# Design review: a minibinder for 50S ribosomal protein L29

The starting design is a 92-residue helical minibinder that rests its first two helices against a helix and adjoining loop of its target, 50S ribosomal protein L29. All structures and binding effects here come from computation, not measurement.

Target sequence: MEGRTKSISAIASDIAEGFITVNPLFLKKFSEKDLKELRDVLIKKERQIRTEPFPFNEPLLIRKRNMKLQRLHQAMVVIKNFMEGKI

Starting design: SKLTEEQEEKKVGQFKQILDRKADYLIEVLEDSDVDDEEYKKNISKSLKSLDKMVEVFEKNIKITDEENQKIVEEAKERFEKKKKKIEKLLQ

Computed backbone of the complex, before any changes:
Amino acid sequence: MEGRTKSISAIASDIAEGFITVNPLFLKKFSEKDLKELRDVLIKKERQIRTEPFPFNEPLLIRKRNMKLQRLHQAMVVIKNFMEGKI
Amino acid sequence: SKLTEEQEEKKVGQFKQILDRKADYLIEVLEDSDVDDEEYKKNISKSLKSLDKMVEVFEKNIKITDEENQKIVEEAKERFEKKKKKIEKLLQ
């Protein structure tokens, strides 16, 4: 992923929005340094969403929020397992 | 329209879950020694005020008829008030 067209931050946003699927073939292209950076940015983005006000009585916003958190969590699990050599 | 018993139980459960889990998470973030971002503290302050409003709106709009559900709501509010005081102190 050296010389890629998207920053790590932009990739993290795309993951949250569901535009990028995180799997071993995708992660294989990252350097170890960039993979650690991606992990850290995903953690920060999850915390940002979880510290924001909860959109009670807004079903569509709650669904969008929960889907973003689910995508971020799933991506972090895949990255963790990939870095540990389990996948 | 009036809530069925099942709808009342679901709304009470959601109220309890949101209040408990959100307050616990805000405390967890504030107690994390690595958190030094003022943006997070501002978001936490906004979230705490939002939780206060959620309690207000719930009590105004949801008429609880079952005594056990009423107890669940009051206990969740009591737990929240204790956690709110802790959050306010940590925000100092």

On binder helix 1, Tyr25 and Val29 cover target Arg47, Arg50 and Thr51, while Tyr40, Asn43 and Ile44 meet the same stretch from helix 2. Binder Lys22 and Ser47 hydrogen-bond to the target backbone where helix gives way to loop. Farther along, binder Ile18 meets target Phe54, and binder Met54 and Val57 meet target Phe56.

Each mutant is made from, and compared with, the parent sequence, meaning the best design so far. Replacements are always in the binder, and target residues are labelled as such.

## The target helix and its aromatic loop

The first mutant has valine in place of Ile18, which contacts target Phe54, and serine in place of Tyr25, which lies against target Arg50. Looking at this pair, the predicted binding verdict is unfavorable. No reliable pose emerges, possibly because both smaller side chains cover less of the target.

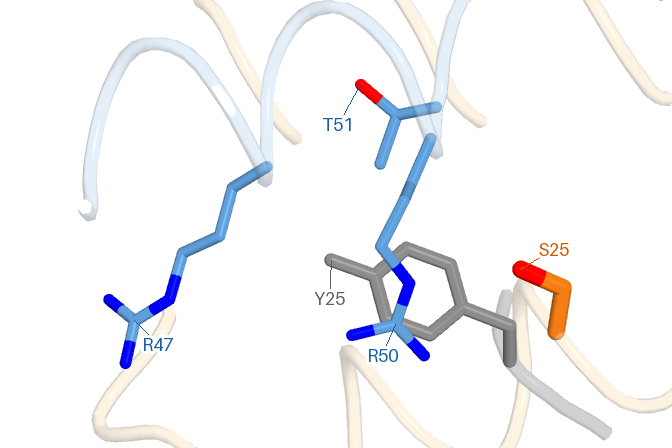
Serine in place of Tyr25, with the old side chain gray, the new one orange, and target Arg47, Arg50 and Thr51 blue. Throughout, dashed lines are the polar contacts of just the one model drawn; the description keeps to bonds found in a majority of the models.

Next come methionine in place of Ile18, beside target Phe54, and glutamate in place of Tyr40, which bonds to the target Lys44 backbone and contacts target Arg47 and Gln48. Phenylalanine in place of Lys46 and leucine in place of Lys53 alter residues that graze target Pro53 and Phe56, respectively. When these enter the parent sequence, predicted binding declines sharply. The pose is uncertain, and no single replacement can be blamed.

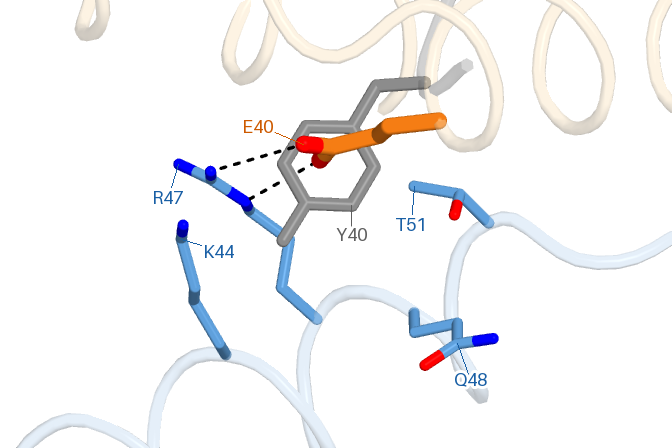
Glutamate in place of Tyr40, with target Lys44, Arg47, Gln48 and Thr51.

Leucine in place of Tyr25 and glutamate in place of Asp32 change the cover over target Arg50 and the salt-bridge partner of target Arg47. With them come alanine in place of Asp37, which skims target Lys44, and aspartate in place of Ser47, which bonds to the backbone of target Thr51 and Glu52. All told, this mutant is predicted to bind far more weakly. Its placement is unresolved, though aspartate may be a poor match for backbone carbonyls.

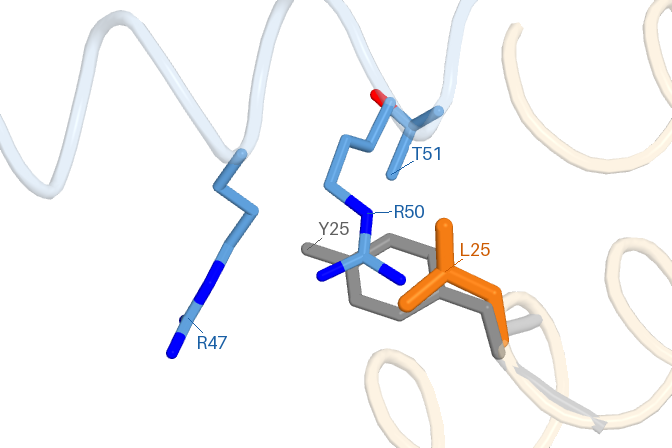
Leucine in place of Tyr25, overlaid on the parent's pose, with target Arg47, Arg50 and Thr51.

Glutamine in place of Asn43 alters a contact with target Thr51 and Glu52, while tyrosine in place of Met54 and tryptophan in place of Val57 alter two with target Phe56. Leucine in place of Ile27 involves no lasting contact. For this set, the computed verdict is strongly unfavorable. No dependable pose results, and the larger side chains may crowd the interface.

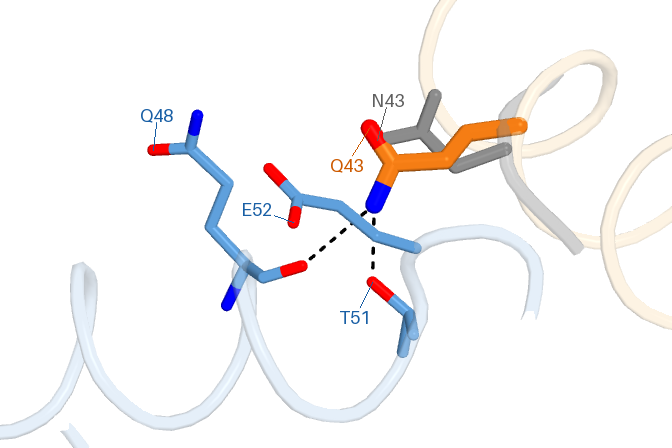
Glutamine in place of Asn43, with target Gln48, Thr51 and Glu52.

Proline in place of Ile18, valine in place of Tyr25 and alanine in place of Val29 change the face that meets target Phe54, Arg50, Arg47 and Thr51. Glutamate in place of Asp37, at the fringe of target Lys44, accompanies them. Once they are introduced, modelled binding falls steeply. The pose is unsettled, plausibly because proline disturbs helix 1 while the smaller residues give up packing.

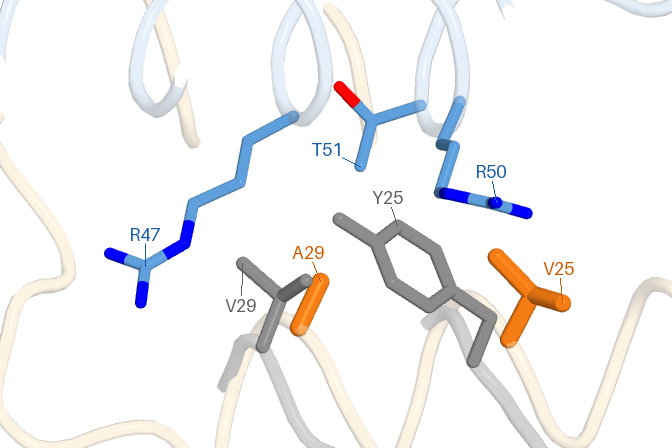
Valine in place of Tyr25 and alanine in place of Val29, with target Arg47, Arg50 and Thr51.

Leucine in place of Tyr25, over target Arg50, returns with histidine in place of Asn43, against target Thr51 and Glu52. Overall, the mutant is expected to bind much more weakly. Its contacts cannot be assigned, but the result suggests that at least one of these positions is sensitive to side-chain shape.

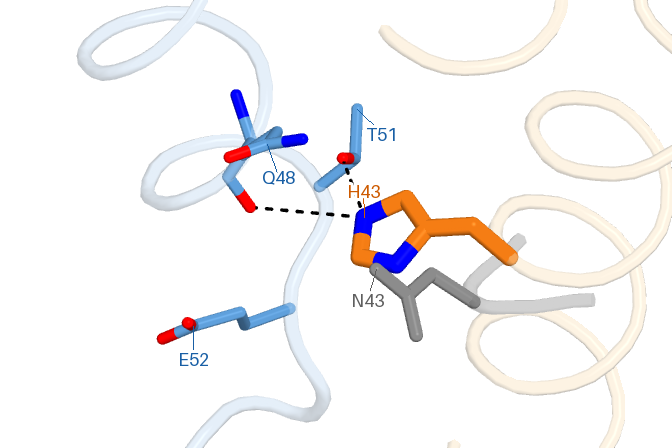
Histidine in place of Asn43, with target Gln48, Thr51 and Glu52.

Another pair puts lysine in place of Asn43, by target Thr51 and Glu52, and tyrosine in place of Met54, by target Phe56. Here the predicted verdict is heavily unfavorable. There is no trustworthy pose, so any attraction between the lysine and target Glu52 appears insufficient to compensate.

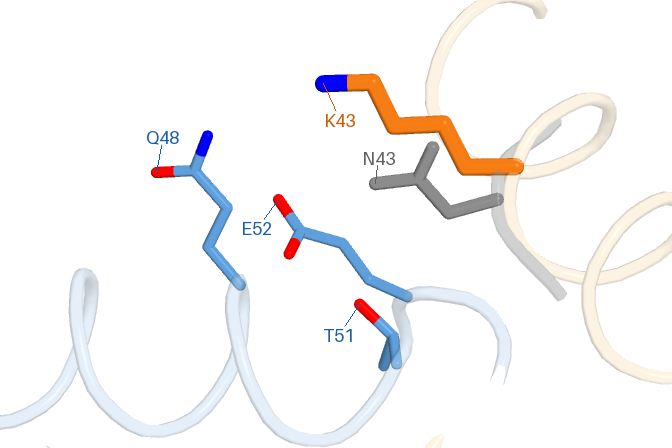
Lysine in place of Asn43, overlaid on the parent's pose, with target Gln48, Thr51 and Glu52.

## Around target Thr51 and Arg65

Glutamine in place of Lys22 changes a residue that bonds to the backbone of target Arg50 and Glu52 but sits near the like charge of target Arg65. Phenylalanine in place of Tyr40 changes the residue that meets target Lys44, Arg47 and Gln48. When both enter the parent sequence, predicted binding declines.

Gln22 keeps the bond to target Arg50, loses that to target Glu52, bonds to target Arg65 and contacts target Phe54. Phe40 retains only target Arg47, and target Thr51 gains packing from binder Tyr25 while losing it from binder Asn43. The lost contacts may outweigh the relief of charge repulsion.

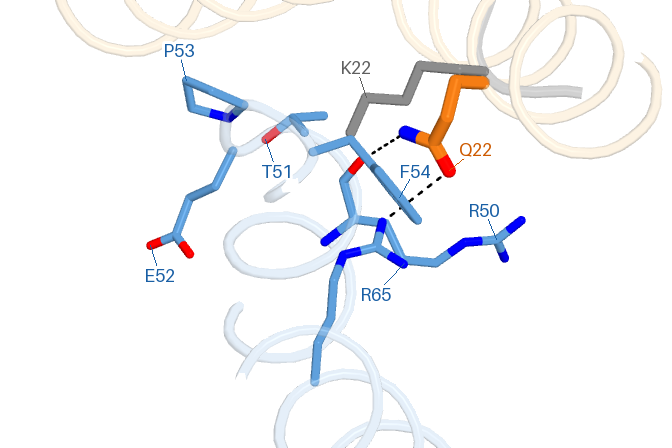
Glutamine in place of Lys22, with target Arg50, Glu52, Phe54 and Arg65.

Phenylalanine in place of Leu26 enlarges a residue that only brushes target Thr51. Valine in place of Phe58, leucine in place of Glu81 and alanine in place of Lys85 affect positions without stable target contacts. All told, this mutant is predicted to bind more strongly, and it becomes the parent sequence.

Phe26 now rests on target Thr51, Val29 loses its packing there, and Val58 lightly touches target Phe56. Leu81 and Ala85 stay off the interface. Better cover of the threonine is a plausible cause, although no replacement is tested alone.

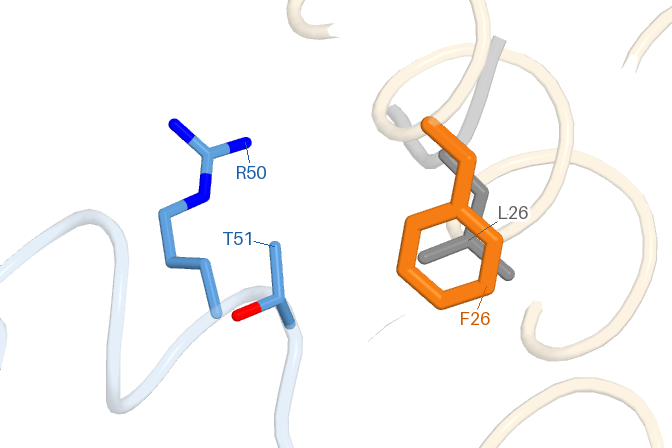
Phenylalanine in place of Leu26, with target Arg50 and Thr51.

Threonine in place of Ile18 and serine in place of Ile44 put polar groups where the parent contacts target Phe54, Phe56 and Thr51. Tyrosine in place of Lys22 and alanine in place of Ser47 change the backbone partners of target Arg50 through Glu52. Looking at all four, the computed verdict is strongly unfavorable. No clear pose forms, perhaps because nonpolar packing and hydrogen bonding suffer together.

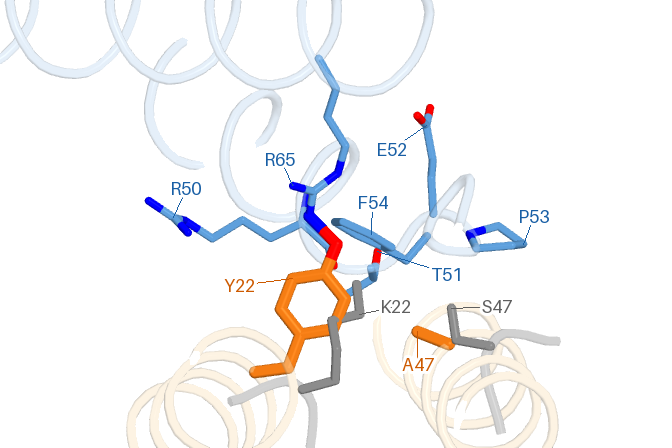
Tyrosine in place of Lys22 and alanine in place of Ser47, with target Arg50, Thr51, Glu52 and Arg65.

Glutamine in place of Lys22, the backbone partner near target Arg65, now comes with aspartate in place of Asn69, which has no persistent contact. When these are introduced, predicted binding improves, and both are carried forward. Gln22 bonds to the target Arg50 backbone and to target Arg65. Trading repulsion for a hydrogen bond probably repays the lost bond to target Glu52. This hints that Phe40 was the liability in the earlier pairing, though the parents differ.

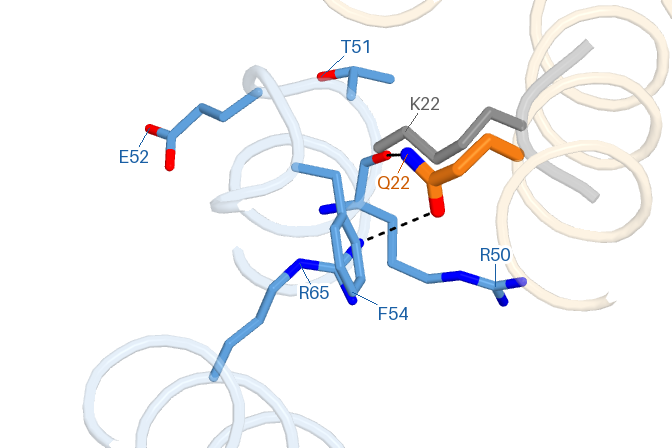
Glutamine in place of Lys22, with target Arg50, Thr51, Glu52 and Arg65.

The next mutant has valine in place of Lys11, arginine in place of Gln22, phenylalanine in place of Tyr40 and alanine in place of Ser47. Between them, the old residues hydrogen-bond to target Asn57, Arg65 and the backbone of target Lys44, Arg50, Thr51 and Glu52. Altogether, it is expected to bind far more weakly. Its pose is doubtful, with lost polar groups and renewed positive charge near target Arg65 as likely causes.

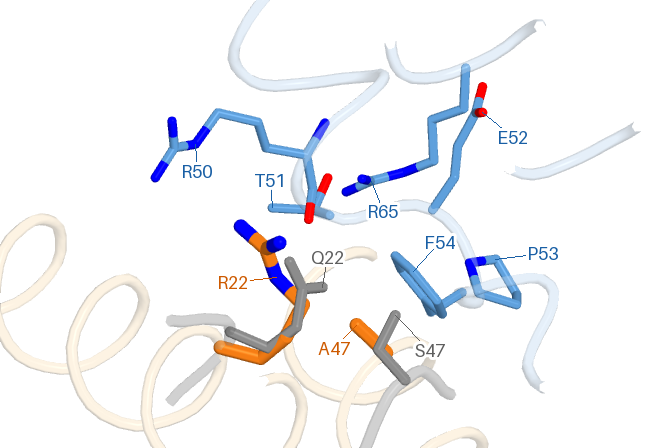
Arginine in place of Gln22 and alanine in place of Ser47, with target Arg50, Thr51, Glu52 and Arg65.

Tyrosine in place of Val35 and of Ser50 adds bulk at glancing contacts with target Arg47, Pro53 and Phe54. Valine in place of Asn43 changes what is now a hydrogen-bond partner of target Thr51, and leucine in place of Met54 changes a contact with target Phe56. The predicted verdict on this group is very unfavorable. Without a reliable pose, crowding cannot be separated from loss of the amide.

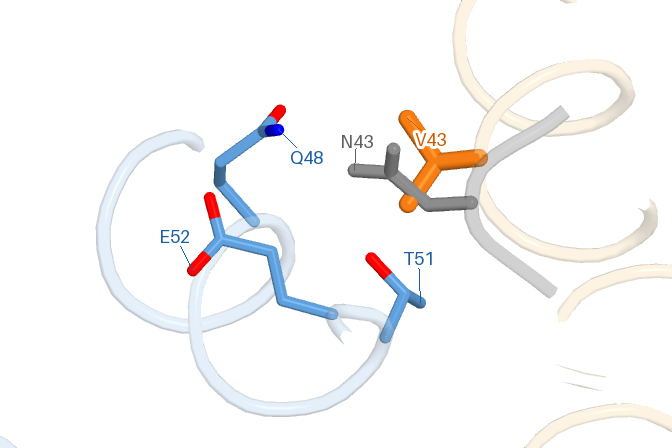
Valine in place of Asn43, with target Gln48, Thr51 and Glu52.

Aspartate in place of Phe26, on target Thr51, is paired with tyrosine in place of Met54, on target Phe56. With these in the parent sequence, modelled binding drops sharply. No placement is convincing. Burying a charge at position 26 could be costly, but Tyr54 also appears in two earlier large losses.

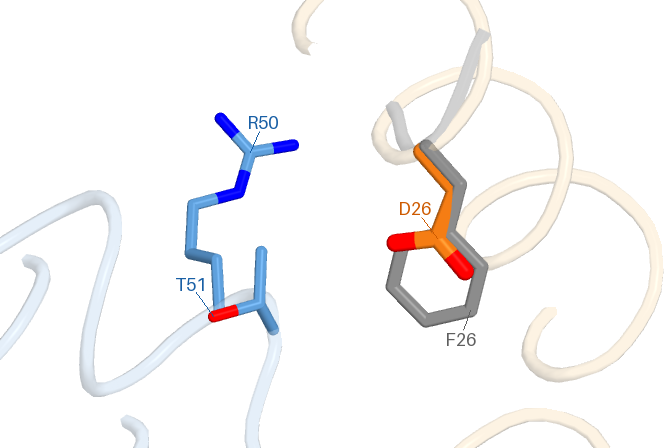
Aspartate in place of Phe26, overlaid on the parent's pose, with target Arg50 and Thr51.

## Around target Lys44 and Arg47

Glutamate in place of Asp32, now only grazing target Arg47, comes with arginine in place of Tyr40, which lies against that residue and bonds to the target Lys44 backbone. All told, the mutant is predicted to bind much more weakly. Its contacts are uncertain, but this basic patch may repel another arginine.

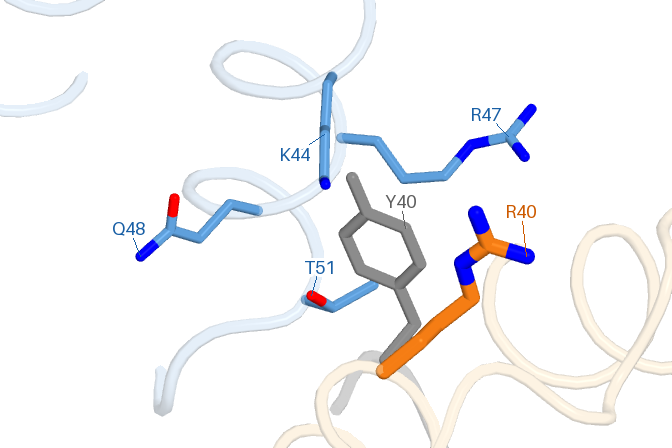
Arginine in place of Tyr40, with target Lys44, Arg47, Gln48 and Thr51.

Isoleucine in place of Lys11 and of Tyr40, with glycine in place of Ser47, changes the hydrogen-bond partners of target Asn57, Lys44, Thr51 and Glu52. Proline in place of Glu5 affects no regular contact. Looking at this combination, the computed verdict is strongly unfavorable.

Ile40 still contacts target Arg47, but Ile11 merely skims target Phe56, Gly47 hardly reaches target Thr51, and Asn43 loses its bond there. Binder Gln14 and Phe15 gain contact with target Phe56, and Gln14 bonds to the target Asn57 backbone. These gains apparently cannot offset the missing hydrogen bonds.

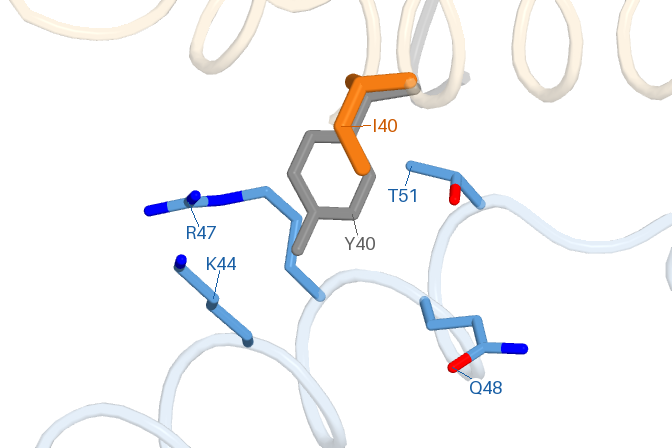
Isoleucine in place of Tyr40, with target Lys44, Arg47, Gln48 and Thr51.

Isoleucine in place of Tyr40, beside target Lys44 and Arg47, recurs with leucine in place of Val29, which now just brushes target Thr51. Aspartate in place of Glu56 and lysine in place of Asn61 involve no steady contacts. When these enter the parent sequence, predicted binding improves, and all four are kept.

Leu29 and Ile40 both lie against target Arg47, while the other two stay off the interface. Packing along the arginine's hydrocarbon stem may make up for the tyrosine's lost bond. Ile40 alone is therefore unlikely to explain the preceding loss.

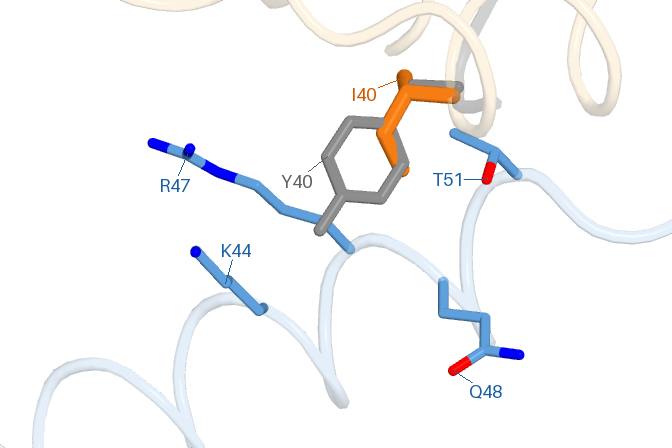
Isoleucine in place of Tyr40, beside target Lys44, Arg47, Gln48 and Thr51.

## The whole interface

This last mutant is the best overall, with a confidently modelled interface and far better predicted binding than the start. It carries the replacements Gln22, Phe26, Leu29, Ile40, Asp56, Val58, Lys61, Asp69, Leu81 and Ala85.

Final design: SKLTEEQEEKKVGQFKQILDRQADYFIELLEDSDVDDEEIKKNISKSLKSLDKMVDVVEKKIKITDEEDQKIVEEAKERFLKKKAKIEKLLQ

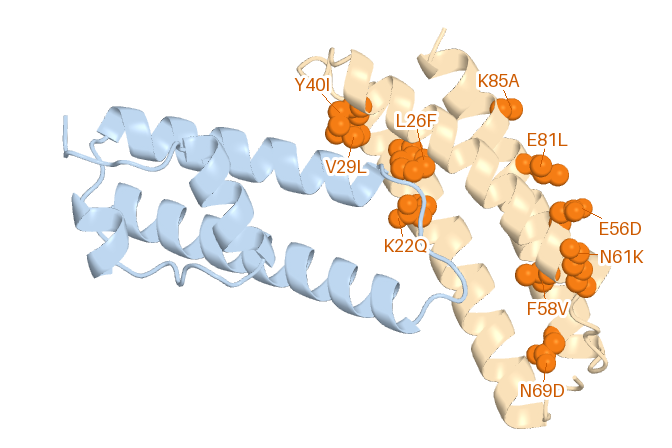
The final complex, with the target pale blue, the binder pale orange and side chains that differ from the start as orange spheres.

The predictions favor nonpolar cover along the target helix: Leu29 and Ile40 on target Arg47, the Tyr25 ring on target Arg50, and Phe26 and Ile44 on target Thr51. At the loop, they favor moderately sized hydrophobic residues, with Ile18 on target Phe54 and Phe56, and Met54 and Val58 on the latter.

They also favor uncharged hydrogen-bond partners at the center: Ser47 for the backbone of target Thr51 and Glu52, Asn43 for target Thr51, and Gln22 for target Arg65 and the target Arg50 backbone. At the edge, Lys11 bonds to target Asn57.

They disfavor positive charge at binder position 22, charge at 26 or 40, smaller side chains at 25, tyrosine at 54, and the tested departures from Ile18, Asn43 and Ser47. Every mutant combines replacements, so each of these preferences remains an inference.